# Redesigning a minibinder against a 4Fe-4S ferredoxin-type domain-containing protein

The target was a 4Fe-4S ferredoxin-type domain-containing protein.

Target sequence: MNKFKVVKSWVTKAGLNACVLLVNDGSHHCGYVEVPEAIGHLDFYGWDEGTVDISVHGGVTYQGYPEWANDKQVIGFDCAHCDDMQKCPEHLKGTSMENMFMYTTGTWRDEEYCVNECESMAEQLINLVPKVSQ

Starting minibinder: MRILVIVKDGRGREQRAIITEEELELLREYLSNDNPNTEVEEIDPGEVEGVEDEGDFEPVRAYRLRTKGDPSRRIEYVIAEEKR

Predicted starting complex, target first:
Amino acid sequence: MNKFKVVKSWVTKAGLNACVLLVNDGSHHCGYVEVPEAIGHLDFYGWDEGTVDISVHGGVTYQGYPEWANDKQVIGFDCAHCDDMQKCPEHLKGTSMENMFMYTTGTWRDEEYCVNECESMAEQLINLVPKVSQ
Amino acid sequence: MRILVIVKDGRGREQRAIITEEELELLREYLSNDNPNTEVEEIDPGEVEGVEDEGDFEPVRAYRLRTKGDPSRRIEYVIAEEKR
Repeated sequence: MNKFKVVKSWVTKAGLNACVLLVNDGSHHCGYVEVPEAIGHLDFYGWDEGTVDISVHGGVTYQGYPEWANDKQVIGFDCAHCDDMQKCPEHLKGTSMENMFMYTTGTWRDEEYCVNECESMAEQLINLVPKVSQ
Repeated sequence: MRILVIVKDGRGREQRAIITEEELELLREYLSNDNPNTEVEEIDPGEVEGVEDEGDFEPVRAYRLRTKGDPSRRIEYVIAEEKR
């Protein structure tokens, strides 16, 4: 059984494919945007000096070619940072562990929040694409 | 047999639960994790700070969940079995 669900899949205003996942069996959202091929050689994630900065919630925490994106390159962010709320995974509800996964002091980052972050991320990516002769 | 699960984050927060063997299997299913942004690694319990002596429980296994590219964001699970 997949431990994540695709909550939304769409084409951003900047023209790039994006999606929002609800991961870890209902725990939190992650968002992803496809990287234009022209800049697919750039490193967007991590903490190394050569990383190209994309401003997004908690920073870029994924860059890869996941099967659920038809092996296209994406970058992504997660909503599991220290100020984010995470919910108990559905398969652990009703167990002795239910309360150990409650992060009630953070903010729940809903679908709309993540959609807006993906829109911003896509615009930033497009602005990095070299402007070729029209 | 009773099992103690200790969950620690990289900021010093800790949570604990006494669970059954059946519930341990549910936890292991959760730790199989298919979240693209997270890696799960089985580690030696001795690598987890502050869990060397858990009274009636002996730590036998541990897992580290880590956001790829951000070593400061980790969650560690220690599995301790009740001593005979």

All structures and binding outcomes here were computed by prediction, and none was measured experimentally.

## Candidate 1

Four binder mutations came together: Ile18 to Tyr, Glu23 to Leu, Glu29 to Trp and Asn37 to Tyr. Glu23 had hydrogen-bonded to the target's Ser96, and Asn37 to its Tyr32 and Thr61; the other two hardly made contact. The combination was predicted to be severely damaging, and no reliable pose emerged. Leucine cannot make Glu23's side-chain hydrogen bonds, which may have contributed.

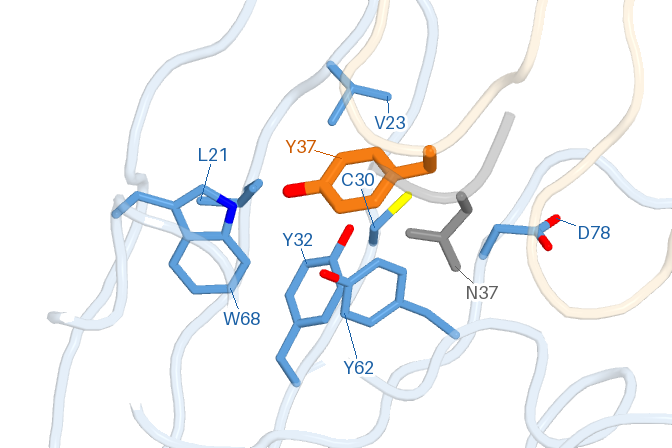
Asn37 to Tyr, overlaid on the earlier pose near target Tyr32, Tyr62 and Trp68, with the old side chain gray, the new one orange and target residues blue. Dashes in these pictures mark polar contacts in a single prediction; some don't hold up in repeat predictions, and the text doesn't count them.

## Candidate 2

The binder took Arg11 to Met, Arg13 to Gln, Pro36 to Ala and Arg73 to Ala. On the target, Arg11 had touched Cys82, Arg13 Tyr103, and Pro36 the aromatic trio of Tyr32, Tyr62 and Trp68, while Arg73 formed a salt bridge with Asp78. Computed binding went down, leaving the pose uncertain. Giving up the salt bridge and the rigid proline ring together was plausibly costly.

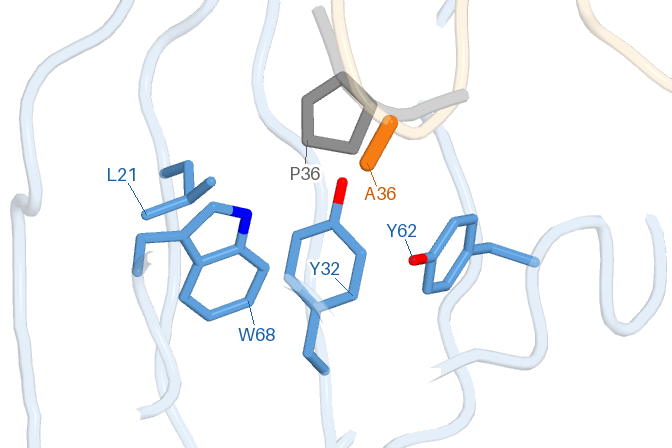
Pro36 to Ala beside target Leu21, Tyr32, Tyr62 and Trp68.

## Candidate 3

This candidate paired Tyr30 to Trp with Thr38 to Val. In the binder's helix, Tyr30 had rested against target Asn24, Pro89, His91, Leu92 and Phe101, whereas Thr38 had no lasting contact. The pair ranked lower than the starting design. With no dependable pose, there were no contacts to explain why.

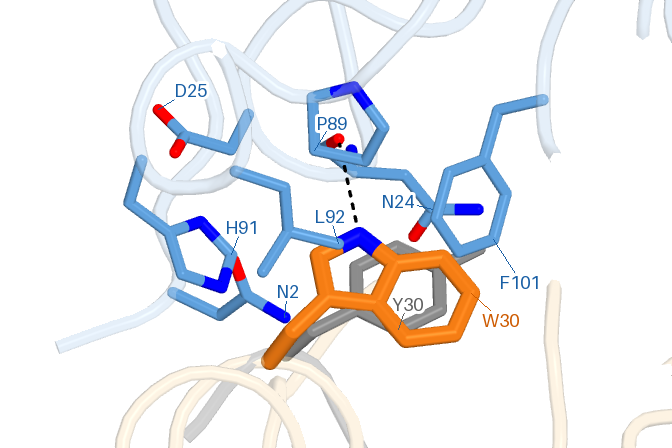
Tyr30 to Trp among target Asn24, Pro89, His91, Leu92 and Phe101.

## Candidate 4

The binder mutations were Ile19 to Tyr, Glu23 to Ser, Pro36 to Tyr and Tyr77 to Met. Ile19 and Tyr77 had covered the target's Met97 and Phe101, Glu23 its Ser96, and Pro36 its aromatic trio. The set was predicted to be strongly deleterious and could not be placed with confidence. Disturbing several separate contact points at once may have left too little to hold the pose.

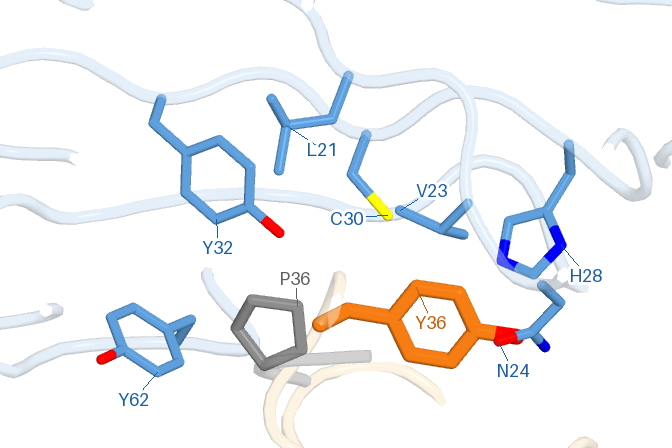
Pro36 to Tyr, superimposed on the earlier pose near target Leu21, Val23, Tyr32 and Tyr62.

## Candidate 5

Here the binder carried Ala17 to Ser, Asp34 to Glu, Pro36 to Gly and Lys68 to Val. Asp34 had hydrogen-bonded to the backbone of target Lys3, and Pro36 lay against the aromatics; Ala17 and Lys68 were peripheral. Computed binding fell sharply, with no convincing pose. Glycine removes proline's packing surface and frees the backbone, so the loop may have lost its shape.

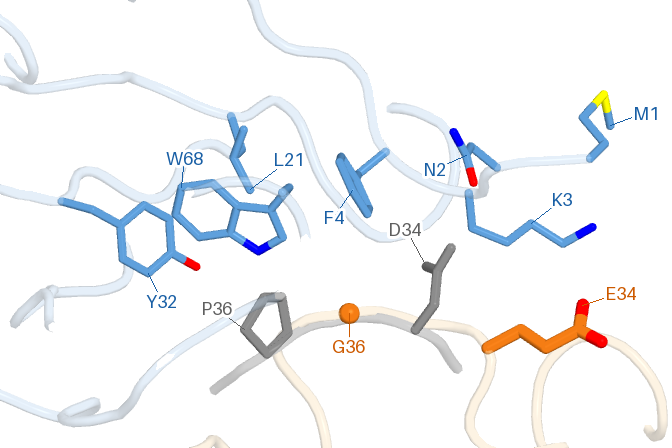
Pro36 to Gly and Asp34 to Glu, laid onto the earlier pose beside target Lys3, Phe4, Tyr32 and Trp68.

## Candidate 6

Val7 to Ile, Gln15 to Leu and Ala17 to Leu altered the binder's sheet, and Asn35 to Ala altered a loop. The first two residues had packed against target Met100, Ala17 had grazed it, and Asn35 had touched target Val23. This candidate ranked lower and had no reliable pose. Added hydrophobic bulk might have crowded the methionine, though the loop mutation could equally have mattered.

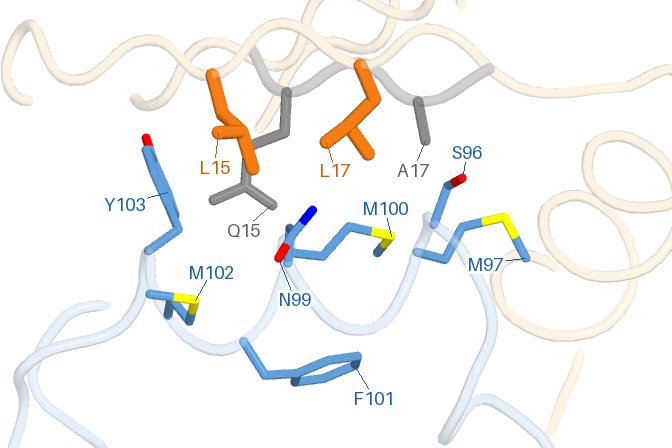
Gln15 to Leu and Ala17 to Leu facing target Ser96, Met97, Asn99 and Met100.

## Candidate 7

Asn35 to Asp came with Ile75 to Thr. The binder's Asn35 had leaned on target Val23, and Ile75 had only brushed target Tyr103. The pair was predicted to be beneficial and became the best design so far.

Asp35 hydrogen-bonded to the backbone of target Asn24, a good use for a short carboxylate, while Thr75 made no steady contact. Binder Asp9 and Arg13 gained hydrogen bonds to target Tyr103 and the Met102 backbone, although Asp34 let go of target Lys3. The new polar contacts probably outweighed that loss, but neither mutation had been tried alone.

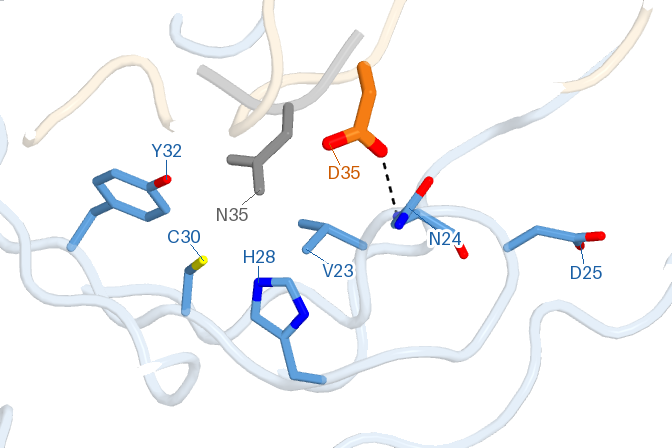
Asn35 to Asp next to target Val23, Asn24 and Asp25.

## Candidate 8

The next binder mutations were Val5 to Leu, Ile19 to Tyr, Glu23 to Ala and Asp35 to Asn. Val5 and Ile19 had touched the target's Met100 and Met97, while Glu23 and Asp35 hydrogen-bonded to its Ser96 and Asn24. Computed binding went down relative to candidate 7.

Tyr19 spread over target Ser96, Met97 and Met100, but Ala23 made no hydrogen bonds and Asn35 returned to target Val23. Binder Asp9 also lost its bond to target Tyr103. Extra packing apparently did not repay the lost polar contacts.

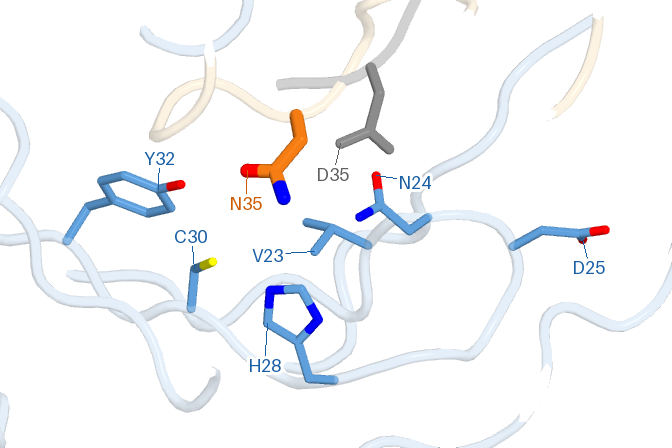
Asp35 to Asn beside target Val23, Asn24 and Asp25.

## Candidate 9

This candidate combined Val5 to Gly, Leu26 to Ala and Tyr30 to Lys in the binder. Val5 had met target Met100, Leu26 had skimmed target Leu92, and Tyr30 had covered the patch around target Pro89 and Phe101. It ranked far lower, without a trustworthy pose. All three mutations removed nonpolar surface, and glycine may also have weakened the first strand.

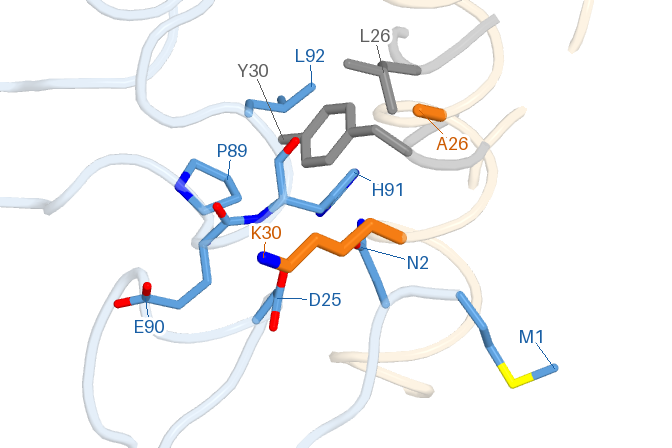
Tyr30 to Lys and Leu26 to Ala, overlaid on the earlier pose near target Asp25, Pro89, His91 and Leu92.

## Candidate 10

Four polar binder residues turned hydrophobic: Gln15 to Leu, Arg16 to Leu, Asn33 to Met and Asp35 to Leu. Gln15 and Asp35 had hydrogen-bonded to the target backbone at Asn99 and Asn24; the others were marginal. The result was predicted to be highly damaging, and the pose was unresolved. Leucine side chains cannot satisfy backbone polar groups, which offers a likely reason.

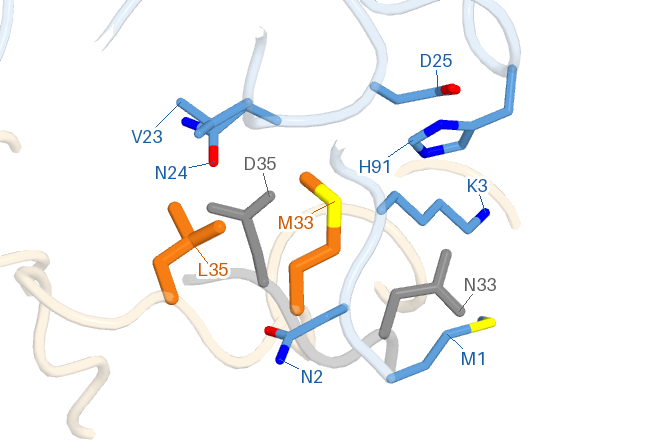
Asn33 to Met and Asp35 to Leu near target Met1, Lys3, Val23 and Asn24.

## Candidate 11

The binder received Glu23 to Ser, Tyr30 to Met and Lys68 to Tyr. Glu23 had bonded to target Ser96, Tyr30 had bonded to target Asn24 from its hydrophobic patch, and Lys68 had scarcely reached target Thr61. Computed binding dropped steeply, and no pose was credible. Serine may have been too short, and flexible methionine a poor substitute for a flat ring.

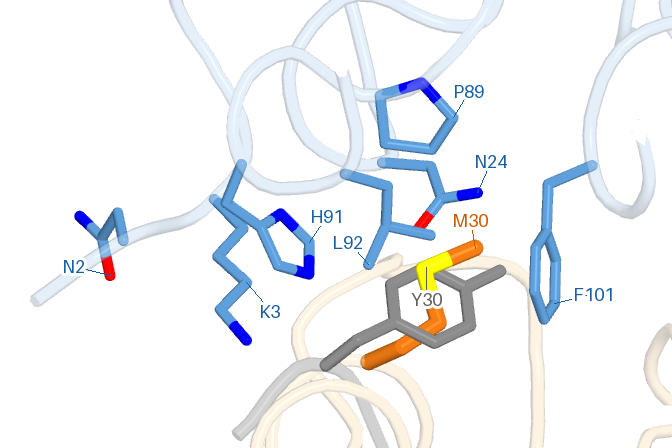
Tyr30 to Met among target Asn24, Pro89, Leu92 and Phe101.

## Candidate 12

Ile19 to Leu and Asp35 to Glu were both conservative binder mutations, at residues that had contacted target Met97 and Asn24 respectively. Together they were predicted to be deleterious.

Leu19 added target Ser96, and Glu35 kept the backbone hydrogen bond while reaching target Lys3. Elsewhere, binder Val5, Asp9 and Arg13 lost contacts with target Met100, Tyr103 and Met102. Small changes in shape may have shifted the sheet against that loop.

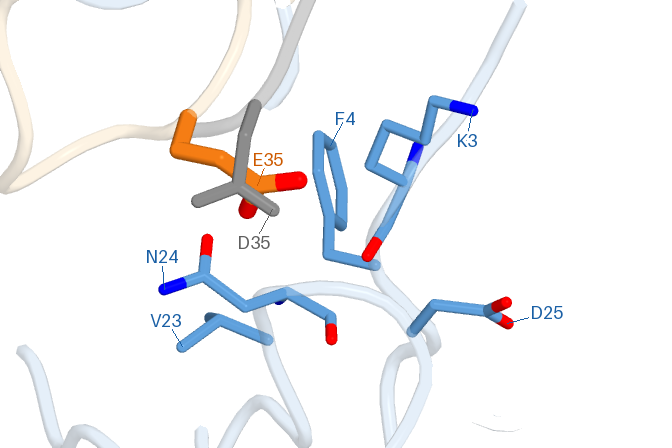
Asp35 to Glu beside target Lys3 and Asn24.

## Candidate 13

The binder mutations were Arg13 to Phe, Glu29 to Gln and Asp35 to Leu. Arg13 had hydrogen-bonded to the target backbone at Met100 and Met102, Glu29 had touched target Met1, and Asp35 had bonded to target Asn24. The candidate ranked below the best design so far.

Phe13 found no stable partner, and Gln29 only grazed target His91. Leu35 packed against target Lys3 and Asn24 without a hydrogen bond. Exposed target backbone again seemed to favor polar partners.

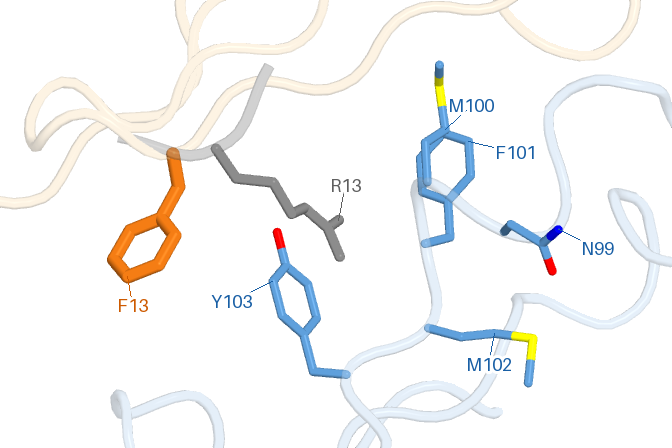
Arg13 to Phe facing target Met100, Met102 and Tyr103.

## Candidate 14

Tyr30 to Trp returned, now with Asn33 to Ser and Tyr77 to Leu. The binder's Tyr30 had occupied its usual patch, Asn33 had barely reached target Met1, and Tyr77 had touched target Phe101. The trio was predicted to be highly advantageous and became the best design so far.

Trp30 kept target Pro89, Leu92 and Phe101, extended to Met1 and Lys3, and hydrogen-bonded to Asp25. Ser33 bonded to the target's Met1 backbone, and Leu77 stayed against its Phe101. An indole offers both a broad face and a hydrogen-bond donor, which suits this mixed surface. Since Trp30 also appeared in the lower-ranked candidate 3, any benefit probably depended on the surrounding sequence.

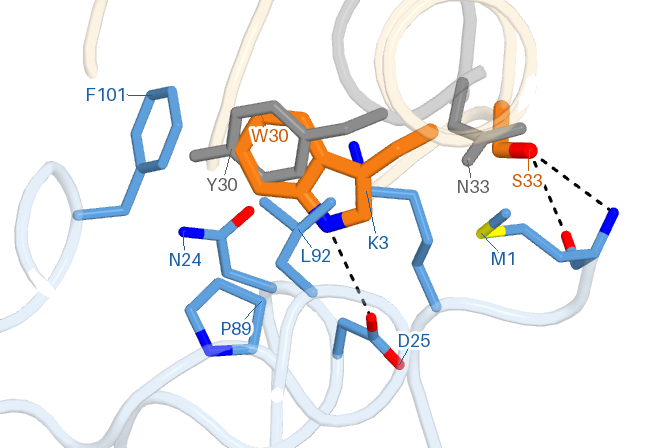
Tyr30 to Trp and Asn33 to Ser with target Met1, Lys3, Asp25, Pro89, Leu92 and Phe101.

## Candidate 15

Three binder loop residues changed: Arg11 to Lys, Ser33 to Leu and Gly69 to Leu. Arg11 had lain against target Cys82 and Tyr103, while Ser33 and the Gly69 backbone hydrogen-bonded to target Met1 and Tyr45. Computed binding fell far below that of candidate 14.

Lys11 hardly made contact, though Leu69 kept its backbone bond. Leu33 lost the bond to target Met1, and binder Trp30 lost both target Met1 and its bond to Asp25. The bulkier residue at 33 may have unsettled the neighboring indole.

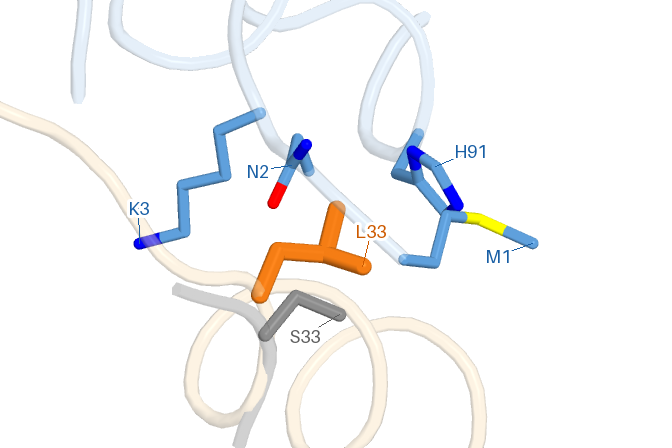
Ser33 to Leu beside target Met1, Asn2, Lys3 and His91.

## Candidate 16

This candidate brought Leu26 to Ile, Thr38 to Val, Leu65 to Met and Ala80 to Phe into the binder. Leu26 had grazed target Met1, His91 and Thr95, and Thr38 target Asn24; the other two had no steady contact. It ranked higher, replacing candidate 14 as the best design so far.

Val38 now packed against target Asn24, and binder Met65 and Leu27 both reached target Phe101. Ile26 stayed peripheral, and Phe80 remained off the interface. Fuller enclosure of Phe101, without sacrificing hydrogen bonds, was a plausible cause, though no mutation was isolated.

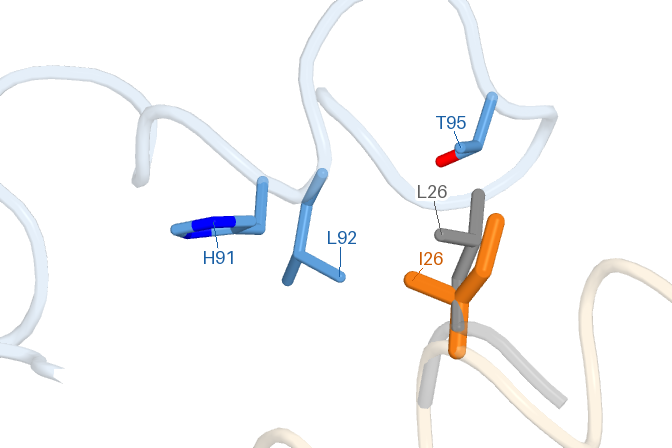
Leu26 to Ile near target His91, Leu92 and Thr95.

## Candidate 17

The binder took Arg11 to Ile, Arg13 to Met, Met65 to Val and Arg73 to Ser. The arginines had hydrogen-bonded to the target backbone at His81, Met102 and Ala80, with Arg73 also pairing with target Asp78. Met65 had touched target Phe101. The set was predicted to be severely deleterious.

Ile11, Met13 and Val65 made no lasting contact, and Ser73 only brushed target Ala80. Binder Asp9 and Gln15 lost their hydrogen bonds too. The arginines' reach and donor groups had probably supported this whole edge of the interface.

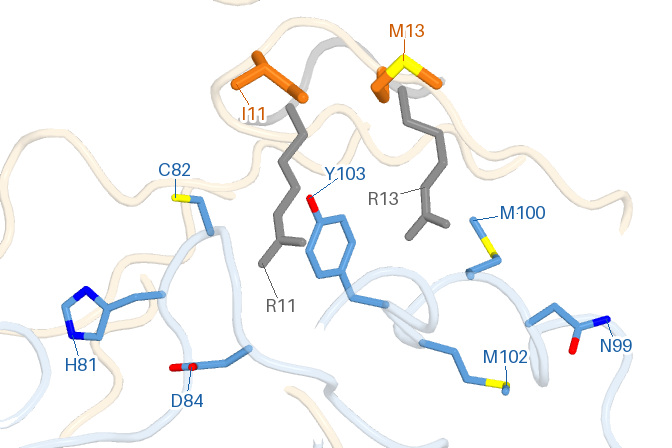
Arg11 to Ile and Arg13 to Met near target His81, Cys82, Met102 and Tyr103.

## Candidate 18

Asn37 to Trp and Gly69 to Tyr put aromatic rings into two binder loops. Asn37 had hydrogen-bonded to target His28 and packed against its Cys30 and Asp78; Gly69 had bonded through its backbone to target Tyr45. Computed binding went down compared with candidate 16.

Trp37 touched only target Val23, while Tyr69 kept the backbone bond and added target Thr61 and Asp78. Contacts with target Cys82, Ser96 and Phe101 thinned elsewhere. The indole probably could not fit where the small amide had sat.

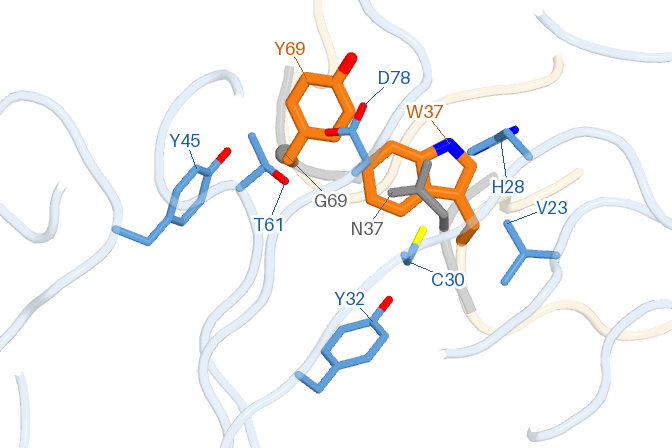
Asn37 to Trp and Gly69 to Tyr with target Val23, His28, Tyr45, Thr61 and Asp78.

## The resulting design

Candidate 16 was the best overall, carrying the mutations of candidates 7 and 14 along with its own. It ranked far higher than the starting design, and its interface was predicted with confidence.

Final sequence: MRILVIVKDGRGREQRAIITEEELEILREWLSSDDPNVEVEEIDPGEVEGVEDEGDFEPVRAYRMRTKGDPSRRTELVIFEEKR

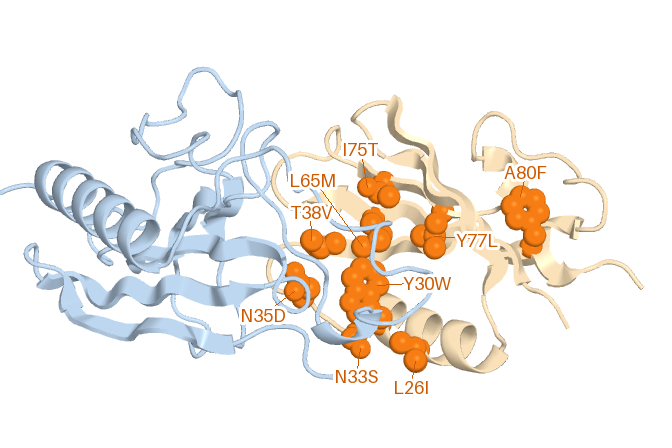
The final complex, with the target pale blue, the binder pale orange and side chains that differ from the start as orange spheres.

## What this target wants from a binder

The predictions favored a hydrophobic center around the target's Met97, Met100 and Phe101, supplied by binder Val5, Val7, Ile19, Leu27 and Met65. Next to it they favored a large aromatic at binder position 30, with tryptophan spanning target Leu92, Asp25 and the N-terminus alongside a small, polar Ser33.

Around that center, they favored polar side chains, many bonded to exposed target backbone. Binder Asp9, Arg11, Arg13 and Gln15 served target His81 and the Asn99 to Tyr103 loop, Glu23 held target Ser96, and Arg73 paired with target Asp78. In the binder loop after the helix, the preferred pattern was Asp35 against target Asn24, a rigid Pro36 against target Phe4 and Trp68, and a compact Asn37 against target His28.

The predictions disfavored trading these hydrogen bonds for hydrophobic bulk, replacing the arginines or Pro36, and putting a nonaromatic residue at position 30. Because mutations always came in groups, each single-position preference remains an inference.